# An antibody meets a phenylalanine on a gamma-glutamyl cyclotransferase

A phenylalanine stood on a strand of the target, an AIG2-like gamma-glutamyl cyclotransferase from Alkalimonas, presenting an aromatic ring amid mostly small or polar neighbours. The binder was an antibody Fv. All structures and outcomes here were model predictions, and experiments might tell a different story.

Target sequence: MVSLTLWLLWLWWPAPFFFTPDESVEYQQPSYQLFAYGTLRNRFVRKLVTGGDVKVTVDELAGFEREGLNIVANEAAVTVGVRMQVSKRQMQRLDRYERLGLRYCRFQVFLTSGEQAWVYQRLNGEGCEQQQQ

Starting design: VH: QVQLKQSGPGLVQPSQSLSITCTVSGFSLTTYHIHWVRQSPGKGLEWLGVIFPNGKGQYNTPFTSRLSINKDNSKSQVFFKMNSLQSNDTAIYYCARAGRPGQFSLAYWGQGTLVTVSA VL: DILLTQSPVILSVSPGERVSFSCRASQSIQNNLHWYQQRTNGSPRLLIKYASTLNSGIPSRFSGSGSGTDFTLSINSVESEDIADYYCQQSQNSLTTFGAGTKLELK

Predicted starting complex, target first:
Amino acid sequence: MVSLTLWLLWLWWPAPFFFTPDESVEYQQPSYQLFAYGTLRNRFVRKLVTGGDVKVTVDELAGFEREGLNIVANEAAVTVGVRMQVSKRQMQRLDRYERLGLRYCRFQVFLTSGEQAWVYQRLNGEGCEQQQQ
Amino acid sequence: QVQLKQSGPGLVQPSQSLSITCTVSGFSLTTYHIHWVRQSPGKGLEWLGVIFPNGKGQYNTPFTSRLSINKDNSKSQVFFKMNSLQSNDTAIYYCARAGRPGQFSLAYWGQGTLVTVSA
Amino acid sequence: DILLTQSPVILSVSPGERVSFSCRASQSIQNNLHWYQQRTNGSPRLLIKYASTLNSGIPSRFSGSGSGTDFTLSINSVESEDIADYYCQQSQNSLTTFGAGTKLELK
């Protein structure tokens, strides 16, 4: 008999593992750079999601304001976060964790440091492609 | 009322240095990148480099040894300097900014500076 | 480096005709392709960003399509003010590049 605690953790926490992004999402690069401003700033969350001890560097995202676990456009704002280099497999796990296409979209941007990174932003009802423009 | 205004010399002798100042208004250099692009009859539009909000420059490969881009945020000025000019460096030089922070789609352009390197 | 090949070099059309410009990338650039117009003695003007998004203030007769390696700029009905050079630009990475351009002229 599975304990209630283990069953609830399975329903809540492993659910990202069973999510699969849309088949149109391509993973053609050997590695990816990500900028994180939310839960992925926590080392434990990063290790759990990516399966490794991914190192981070502090950086800034201009033109966006952080609102909880989201960012919204604001030309005058700068959001502080961390950037990290991840493998192809780790990027696939991150897209599952963020429920890419269901809860979050992602887009590429050049950070204030000049580094190029992917950034997750919550869906606003317009669909991922419209939201990124 | 985003504006990029360029100044600098129009005629340059061979092996001398080119200096162009891009003075910006309506936005902050702590938020936006500033790109430099030139246009010549032989090569069309050619991207030269960018200066990021943190002051780091990145240059197109052929120019890394002779191009320097710097800025003064408080004066809203970006300084383009290229050394060792030759006749094939004759071109119109532009500074440009994207429509949004962190993008490279160049929505705002300076008026251009025609630079002629005498043969 | 990512090479952009524009074709043809010159387009000659009559007013009111539909015209299409081609830009091909040497590797996939997803939708990171932008189109510019440059009239004689003018600065470049951004028309289309991210392959298909019309820039603010650009007439609706301009449209863009494509993804990956093959991209098209179209003018539904050419007007005299559309006589210019047209360039594509990729921003797949920080070493952005431009195509060689296509000249649009009237017959």
């Amino acid at each position: 008999m599975v304990s209630l605690t283990l069953w609830l953790l399975w329903l809540w926490w492993p659910a990202p593992f069973f999510f699969t992004p849309d088949e149109s999402v391509e993973y053609q690069q050997p590695s990816y750079q990500l900028f994180a401003y939310g839960t992925l700033r926590n080392r434990f969350v990063r290790k759990l999601v990516t399966g490794g001890d991914v190192k981070v560097t502090v950086d800034e995202l201009a033109g966006f304001e952080r609102e909880g676990l989201n960012i919204v456009a604001n030309e005058a704002a700068v959001t502080v976060g961390v950037r990290m280099q991840v493998s192809k497999r780790q990027m696939q796990r991150l897209d599952r964790y963020e429920r890419l296409g269901l809860r979050y979209c992602r887009f590429q941007v050049f950070l204030t440091s000049g580094e190029q990174a992917w950034v997750y932003q919550r869906l606003n009802g317009e669909g991922c492609e419209q939201q990124q423009q | 009322q985003v504006q990029l205004k360029q100044s600098g010399p129009g005629l340059v002798q061979p092996s001398q240095s080119l200096s162009i100042t891009c003075t910006v208004s309506g936005f902050s250099l702590t938020t936006y990148h500033i790109h430099w692009v030139r246009q010549s009859p032989g090569k069309g539009l050619e991207w030269l480099g960018v200066i990021f909000p943190n002051g780091k420059g990145q240059y197109n490969t052929p120019f890394t040894s002779r191009l320097s881009i710097n800025k003064d945020n408080s004066k809203s000025q970006v300084f383009f300097k290229m050394n060792s000019l030759q006749s094939n460096d004759t071109a119109i030089y532009y500074c440009a900014r994207a429509g949004r922070p962190g993008q490279f789609s160049l929505a705002y352009w300076g008026q251009g500076t025609l630079v002629t390197v005498s043969a | 480096d990512i090479l952009l090949t524009q074709s043809p070099v010159i387009l000659s059309v009559s007013p009111g005709e539909r015209v299409s410009f081609s830009c091909r990338a040497s590797q996939s650039i997803q939708n990171n392709l932008h189109w510019y117009q440059q009239r004689t003695n003018g600065s470049p003007r951004l028309l289309i960003k991210y392959a298909s998004t019309l820039n603010s203030g650009i007439p609706s007769r301009f449209s863009g399509s494509g993804s990956g390696t093959d991209f098209t700029l179209s003018i539904n009905s050419v007007e005299s003010e559309d006589i210019a050079d047209y360039y594509c630009q990729q921003s797949q990475n920080s070493l952005t590049t431009f195509g060689a351009g296509t000249k649009l002229e009237l017959k």

The prefixes H: and L: mark the antibody's heavy and light chains, each numbered sequentially; unprefixed residues belong to the target. Initially, H:His33, H:Phe104 and L:Ser94 surrounded that phenylalanine, Phe110, while CDR-H2 lay against Thr112, Ser113 and Gly114. Each step edited the incumbent, the best design so far.

## 1. Edits in CDR-H2 and CDR-H3

With H:Phe52 to Thr and H:Pro101 to Leu, predicted affinity worsened sharply. The phenylalanine had rested on Ser113 and Gly114, and the proline on Ala62 and Gly63. No reliable pose emerged for the variant. Losing either a flat aromatic surface or proline's backbone restraint could have been responsible.

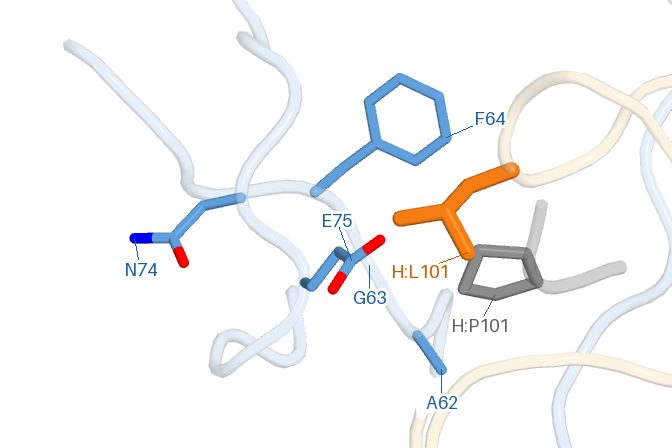
H:Pro101 to Leu near Ala62, Gly63 and Glu75, with the old side chain gray, the new one orange and target residues blue. In every panel, a dashed line is a polar contact in that particular model; the discussion ignores those that don't recur across predictions.

## 2. Edits across four loops

Against the incumbent, H:His33 to Met, H:Gly102 to Phe, L:Asn31 to Leu and L:Gln92 to Asn were predicted to lose heavily on binding. H:His33 had contacted Phe110, and H:Gly102 had hydrogen-bonded to it, backbone to backbone. The backbone of L:Gln92 had bonded to Gln116, while L:Asn31 only grazed Gln133.

The variant's placement was uncertain. A ring replacing glycine so close to the target strand might have crowded it, although no edit was isolated.

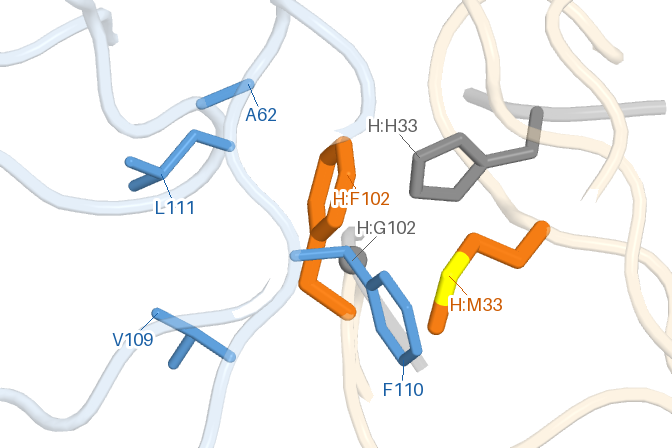
H:Gly102 to Phe and H:His33 to Met beside Ala62, Val109, Phe110 and Leu111.

## 3. Adding and removing bulk

H:Asn54 to Tyr, H:Gly99 to Ala, L:Tyr50 to Ser and L:Ser94 to Gly together brought a large predicted impairment. H:Asn54 had fitted against Thr112 and Ser113, sharing a backbone hydrogen bond with the threonine, and L:Ser94 had touched Phe110. L:Tyr50 had brushed Gln133, and H:Gly99 had no lasting contact. Without a dependable pose for the variant, the cause remained open.

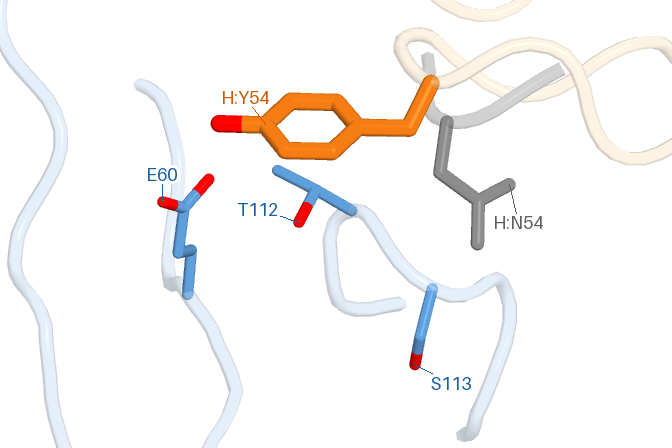
H:Asn54 to Tyr near Glu60, Thr112 and Ser113, with the variant superimposed on the earlier pose.

## 4. The second loop of each chain

For H:Phe52 to Leu with L:Thr53 to His, the computed binding verdict was strongly unfavorable. Leucine kept the hydrophobicity of the ring that had covered Ser113 and Gly114, but not its flatness. Histidine replaced a small residue that had both nestled against Gln133 and hydrogen-bonded to it. Either change might explain why no convincing complex formed.

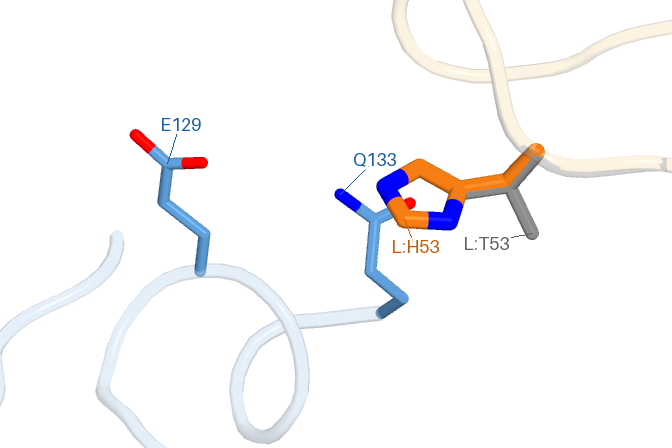
L:Thr53 to His near Glu129 and Gln133, with the variant superimposed on the earlier pose.

## 5. Two neighbours of Phe110

After H:His33 to Phe and L:Asn93 to Ser, predicted affinity improved, and both edits entered the incumbent. H:Phe33 met Phe110 as the histidine had, and its less polar ring plausibly made a better partner. L:Ser93 still skimmed Phe110 but gave up the asparagine's faint contact with Gln116. The gain belonged to the pair, and came despite H:Arg100 losing its hydrogen bond to the Gln133 backbone.

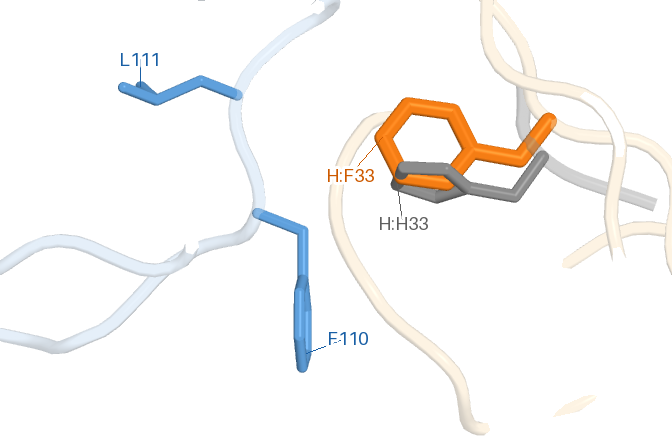
H:His33 to Phe beside Phe110 and Leu111.

## 6. Smaller residues in the heavy loops

H:Asn54 to Ser and H:Pro101 to Gly were expected to bind far less well than the incumbent. H:Ser54 kept the backbone bond to Thr112 but lost the packing on Thr112 and Ser113. H:Gly101 exchanged proline's fit against Ala62 and Gly63 for backbone hydrogen bonds with Ala62 and Phe110.

H:Arg100 also settled against Gly63 and Phe64, and H:Tyr32 against Glu75. These additions apparently failed to repay the lost packing or a more flexible loop.

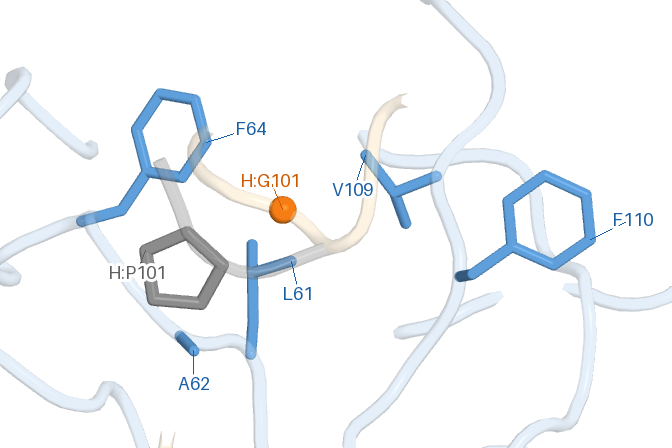
H:Pro101 to Gly near Ala62, Phe64 and Phe110, with the old binder superimposed on the new pose.

## 7. An amide in CDR-H2

H:Phe52 to Gln, alone, gave a severe modelled impairment. The contact with Ser113 and Gly114 gave way to a complex that could not be placed with confidence. Glycine leaves its backbone exposed, and a broad ring can lie over it. That preference would also fit the earlier threonine and leucine variants, though each carried another edit.

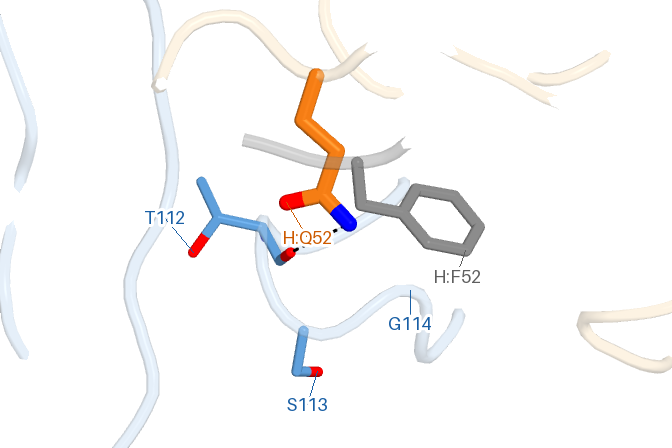
H:Phe52 to Gln beside Thr112, Ser113 and Gly114.

## 8. A glycine and a methionine

The predicted verdict on H:Asn54 to Gly with H:Phe104 to Met was unfavorable. Like serine, glycine preserved the backbone bond to Thr112 while surrendering asparagine's packing. Methionine still reached Phe110, now joined by H:Phe52, but L:Gln92 lost its bond to Gln116. The missing amide side chain and the missing ring were both plausible costs.

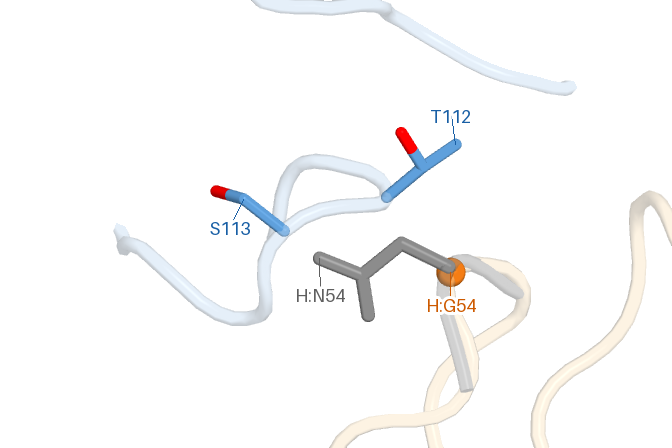
H:Asn54 to Gly beside Thr112 and Ser113.

## 9. A tyrosine beside Thr112

With H:Pro53 to Tyr, computed affinity fell steeply. Tyrosine retained proline's contact with Thr112 and extended to Ala62, but the pose shifted. H:Phe52 and H:Asn54 both left Ser113, and the backbone bond from H:Asn54 to Thr112 broke, although H:Arg100 gained contact with Gln133. The large ring seemed to have levered its neighbours out of place.

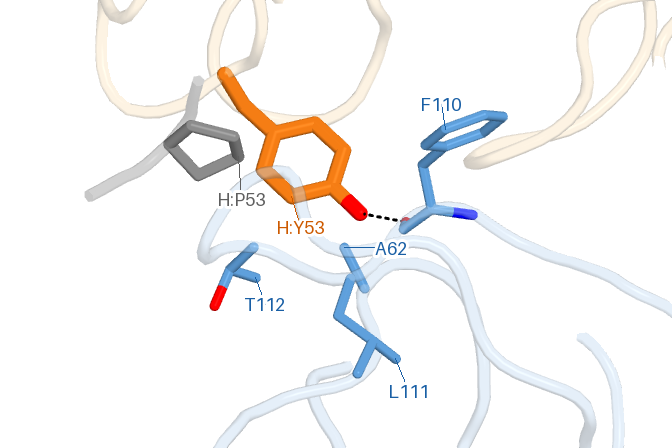
H:Pro53 to Tyr among Ala62, Phe110, Leu111 and Thr112.

## 10. A leucine in CDR-H3

H:Phe104 to Leu was predicted to lose to the incumbent by a wide margin. Leucine still touched Phe110, and H:Arg100 regained its hold on Gln133, while the bond between L:Gln92 and Gln116 disappeared. Taken with the methionine variant, this single edit suggested that Phe110 preferred another aromatic ring here to a merely hydrophobic group.

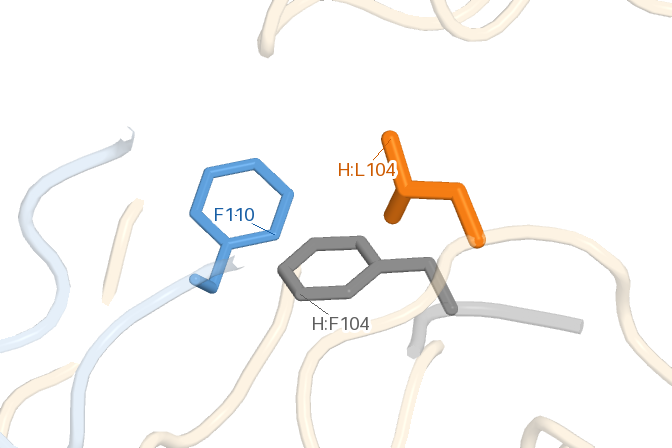
H:Phe104 to Leu beside Phe110.

## 11. Substitutions in combination

H:Phe52 to Gln, H:Lys56 to Gln, H:Phe104 to Leu and L:Ser91 to Tyr amounted to a major predicted impairment. The variant had no trustworthy pose and lacked the rings that had covered Ser113, Gly114 and Phe110. H:Lys56 had only brushed Ser113, and L:Ser91 Phe110 and Gln116. Because each phenylalanine edit had been costly alone, little could be learned about the other two.

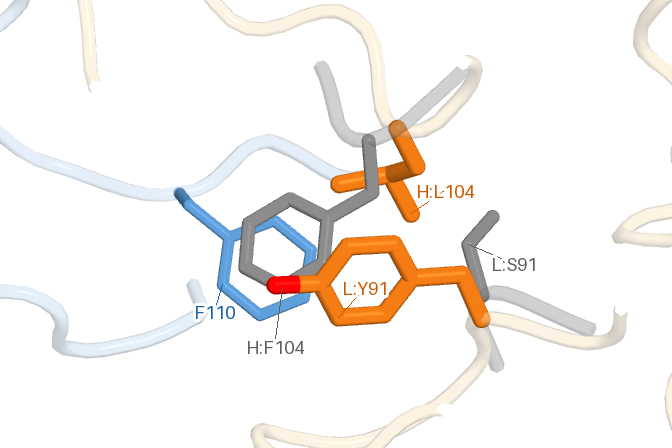
H:Phe104 to Leu and L:Ser91 to Tyr near Phe110, with the variant superimposed on the earlier pose.

## 12. A charge in CDR-L1

For L:Asn31 to Lys, the modelled binding verdict was favorable, and the lysine was carried forward. Asparagine had grazed Gln133, whereas lysine formed no persistent contact. The contacts therefore did not explain the gain.

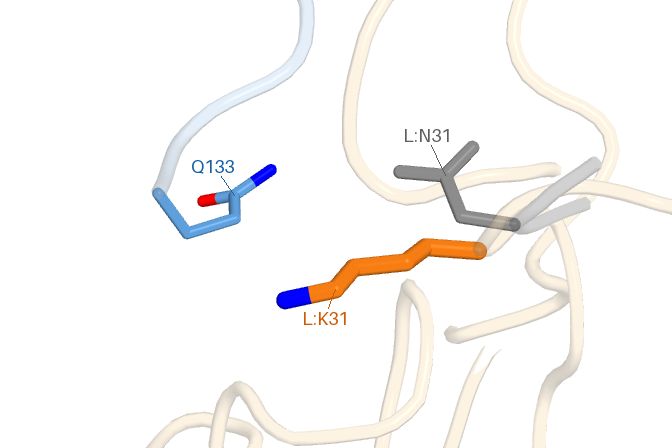
L:Asn31 to Lys near Gln133.

## 13. Edits at the centre and the rim

With H:Pro53 to Ala, H:Gln58 to Leu, H:Gln103 to Glu and L:Asn55 to Leu, predicted affinity rose, and all four joined the incumbent. H:Ala53 kept the packing on Thr112 and added a backbone hydrogen bond to it. Unlike proline, alanine has an amide hydrogen to donate. Neither leucine engaged the target steadily, and H:Glu103 exchanged a glancing contact with Gln133 for one with Gln130.

H:Phe33 now reached Thr112, H:Arg100 bonded to the Gly63 backbone, and H:Gly102 recovered its backbone bond with Phe110. L:Gln92 let go of Gln116, so that bond appeared dispensable. Alanine offered the clearest explanation, but was not tested alone.

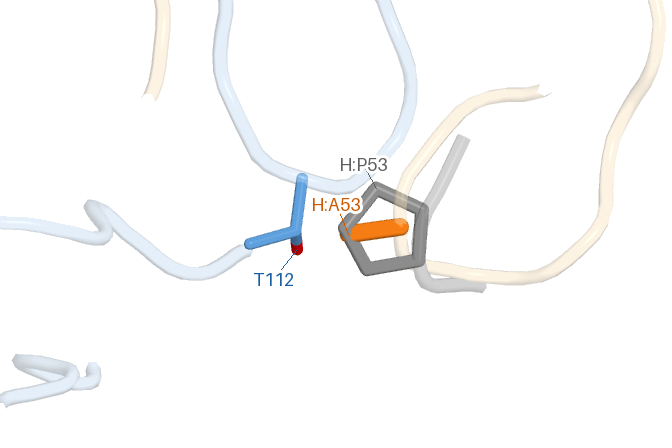
H:Pro53 to Ala beside Thr112.

## 14. Two original residues revisited

H:Ala53 to Pro with L:Lys31 to Asn was predicted to fall far behind the incumbent. Proline still touched Thr112 but lacked the backbone bond. H:Phe33 also lost Thr112, and H:Arg100 its bond to Gly63. L:Lys31, which in this incumbent skimmed Gln131, Gln132 and Gln133, gave way to an asparagine grazing only Gln132. The result supported keeping alanine and lysine without separating their contributions.

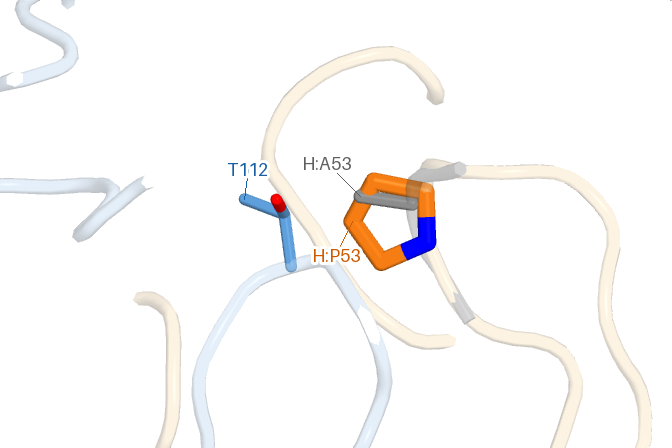
H:Ala53 to Pro beside Thr112.

## What the target wanted

The design from step 13 was the best overall, with a confidently modelled interface and far better predicted binding than the start.

Final design: VH: QVQLKQSGPGLVQPSQSLSITCTVSGFSLTTYFIHWVRQSPGKGLEWLGVIFANGKGLYNTPFTSRLSINKDNSKSQVFFKMNSLQSNDTAIYYCARAGRPGEFSLAYWGQGTLVTVSA VL: DILLTQSPVILSVSPGERVSFSCRASQSIQKNLHWYQQRTNGSPRLLIKYASTLLSGIPSRFSGSGSGTDFTLSINSVESEDIADYYCQQSQSSLTTFGAGTKLELK

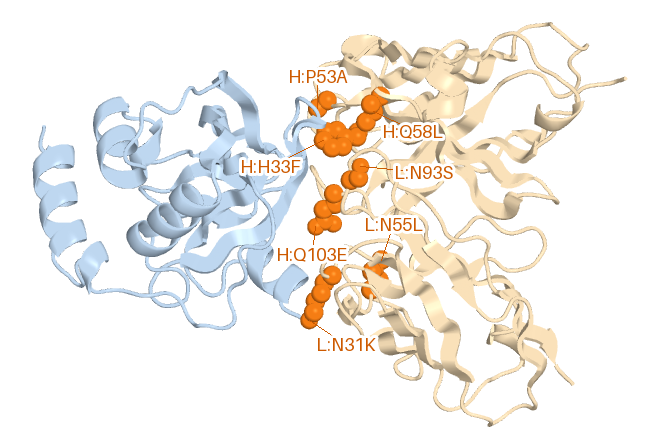
The final complex, with the target pale blue, the binder pale orange and side chains differing from the start as orange spheres.

The predictions favored aromatic rings around Phe110, supplied by H:Phe104 and, less certainly, H:Phe33, with L:Ser94 alongside. At the loop containing Thr112, they favored the flat ring of H:Phe52, a small residue with a free backbone amide at H:53, and probably the packing of H:Asn54. H:Pro101 and H:Gly102 kept CDR-H3 close to Ala62, Gly63 and Phe110, though neither was tested alone.

Polar contacts completed the final model. H:Arg100 formed salt bridges with Glu75 and Glu126, H:Tyr32 hydrogen-bonded to Glu75, L:Gln30 to Gln108, and L:Lys49 and L:Thr53 to Gln130. Lysine was preferred at L:31 for reasons that remained unclear.

The predictions argued against nonaromatic replacements at H:52 or H:104, bulk at H:53, and trading established packing for extra hydrogen bonds.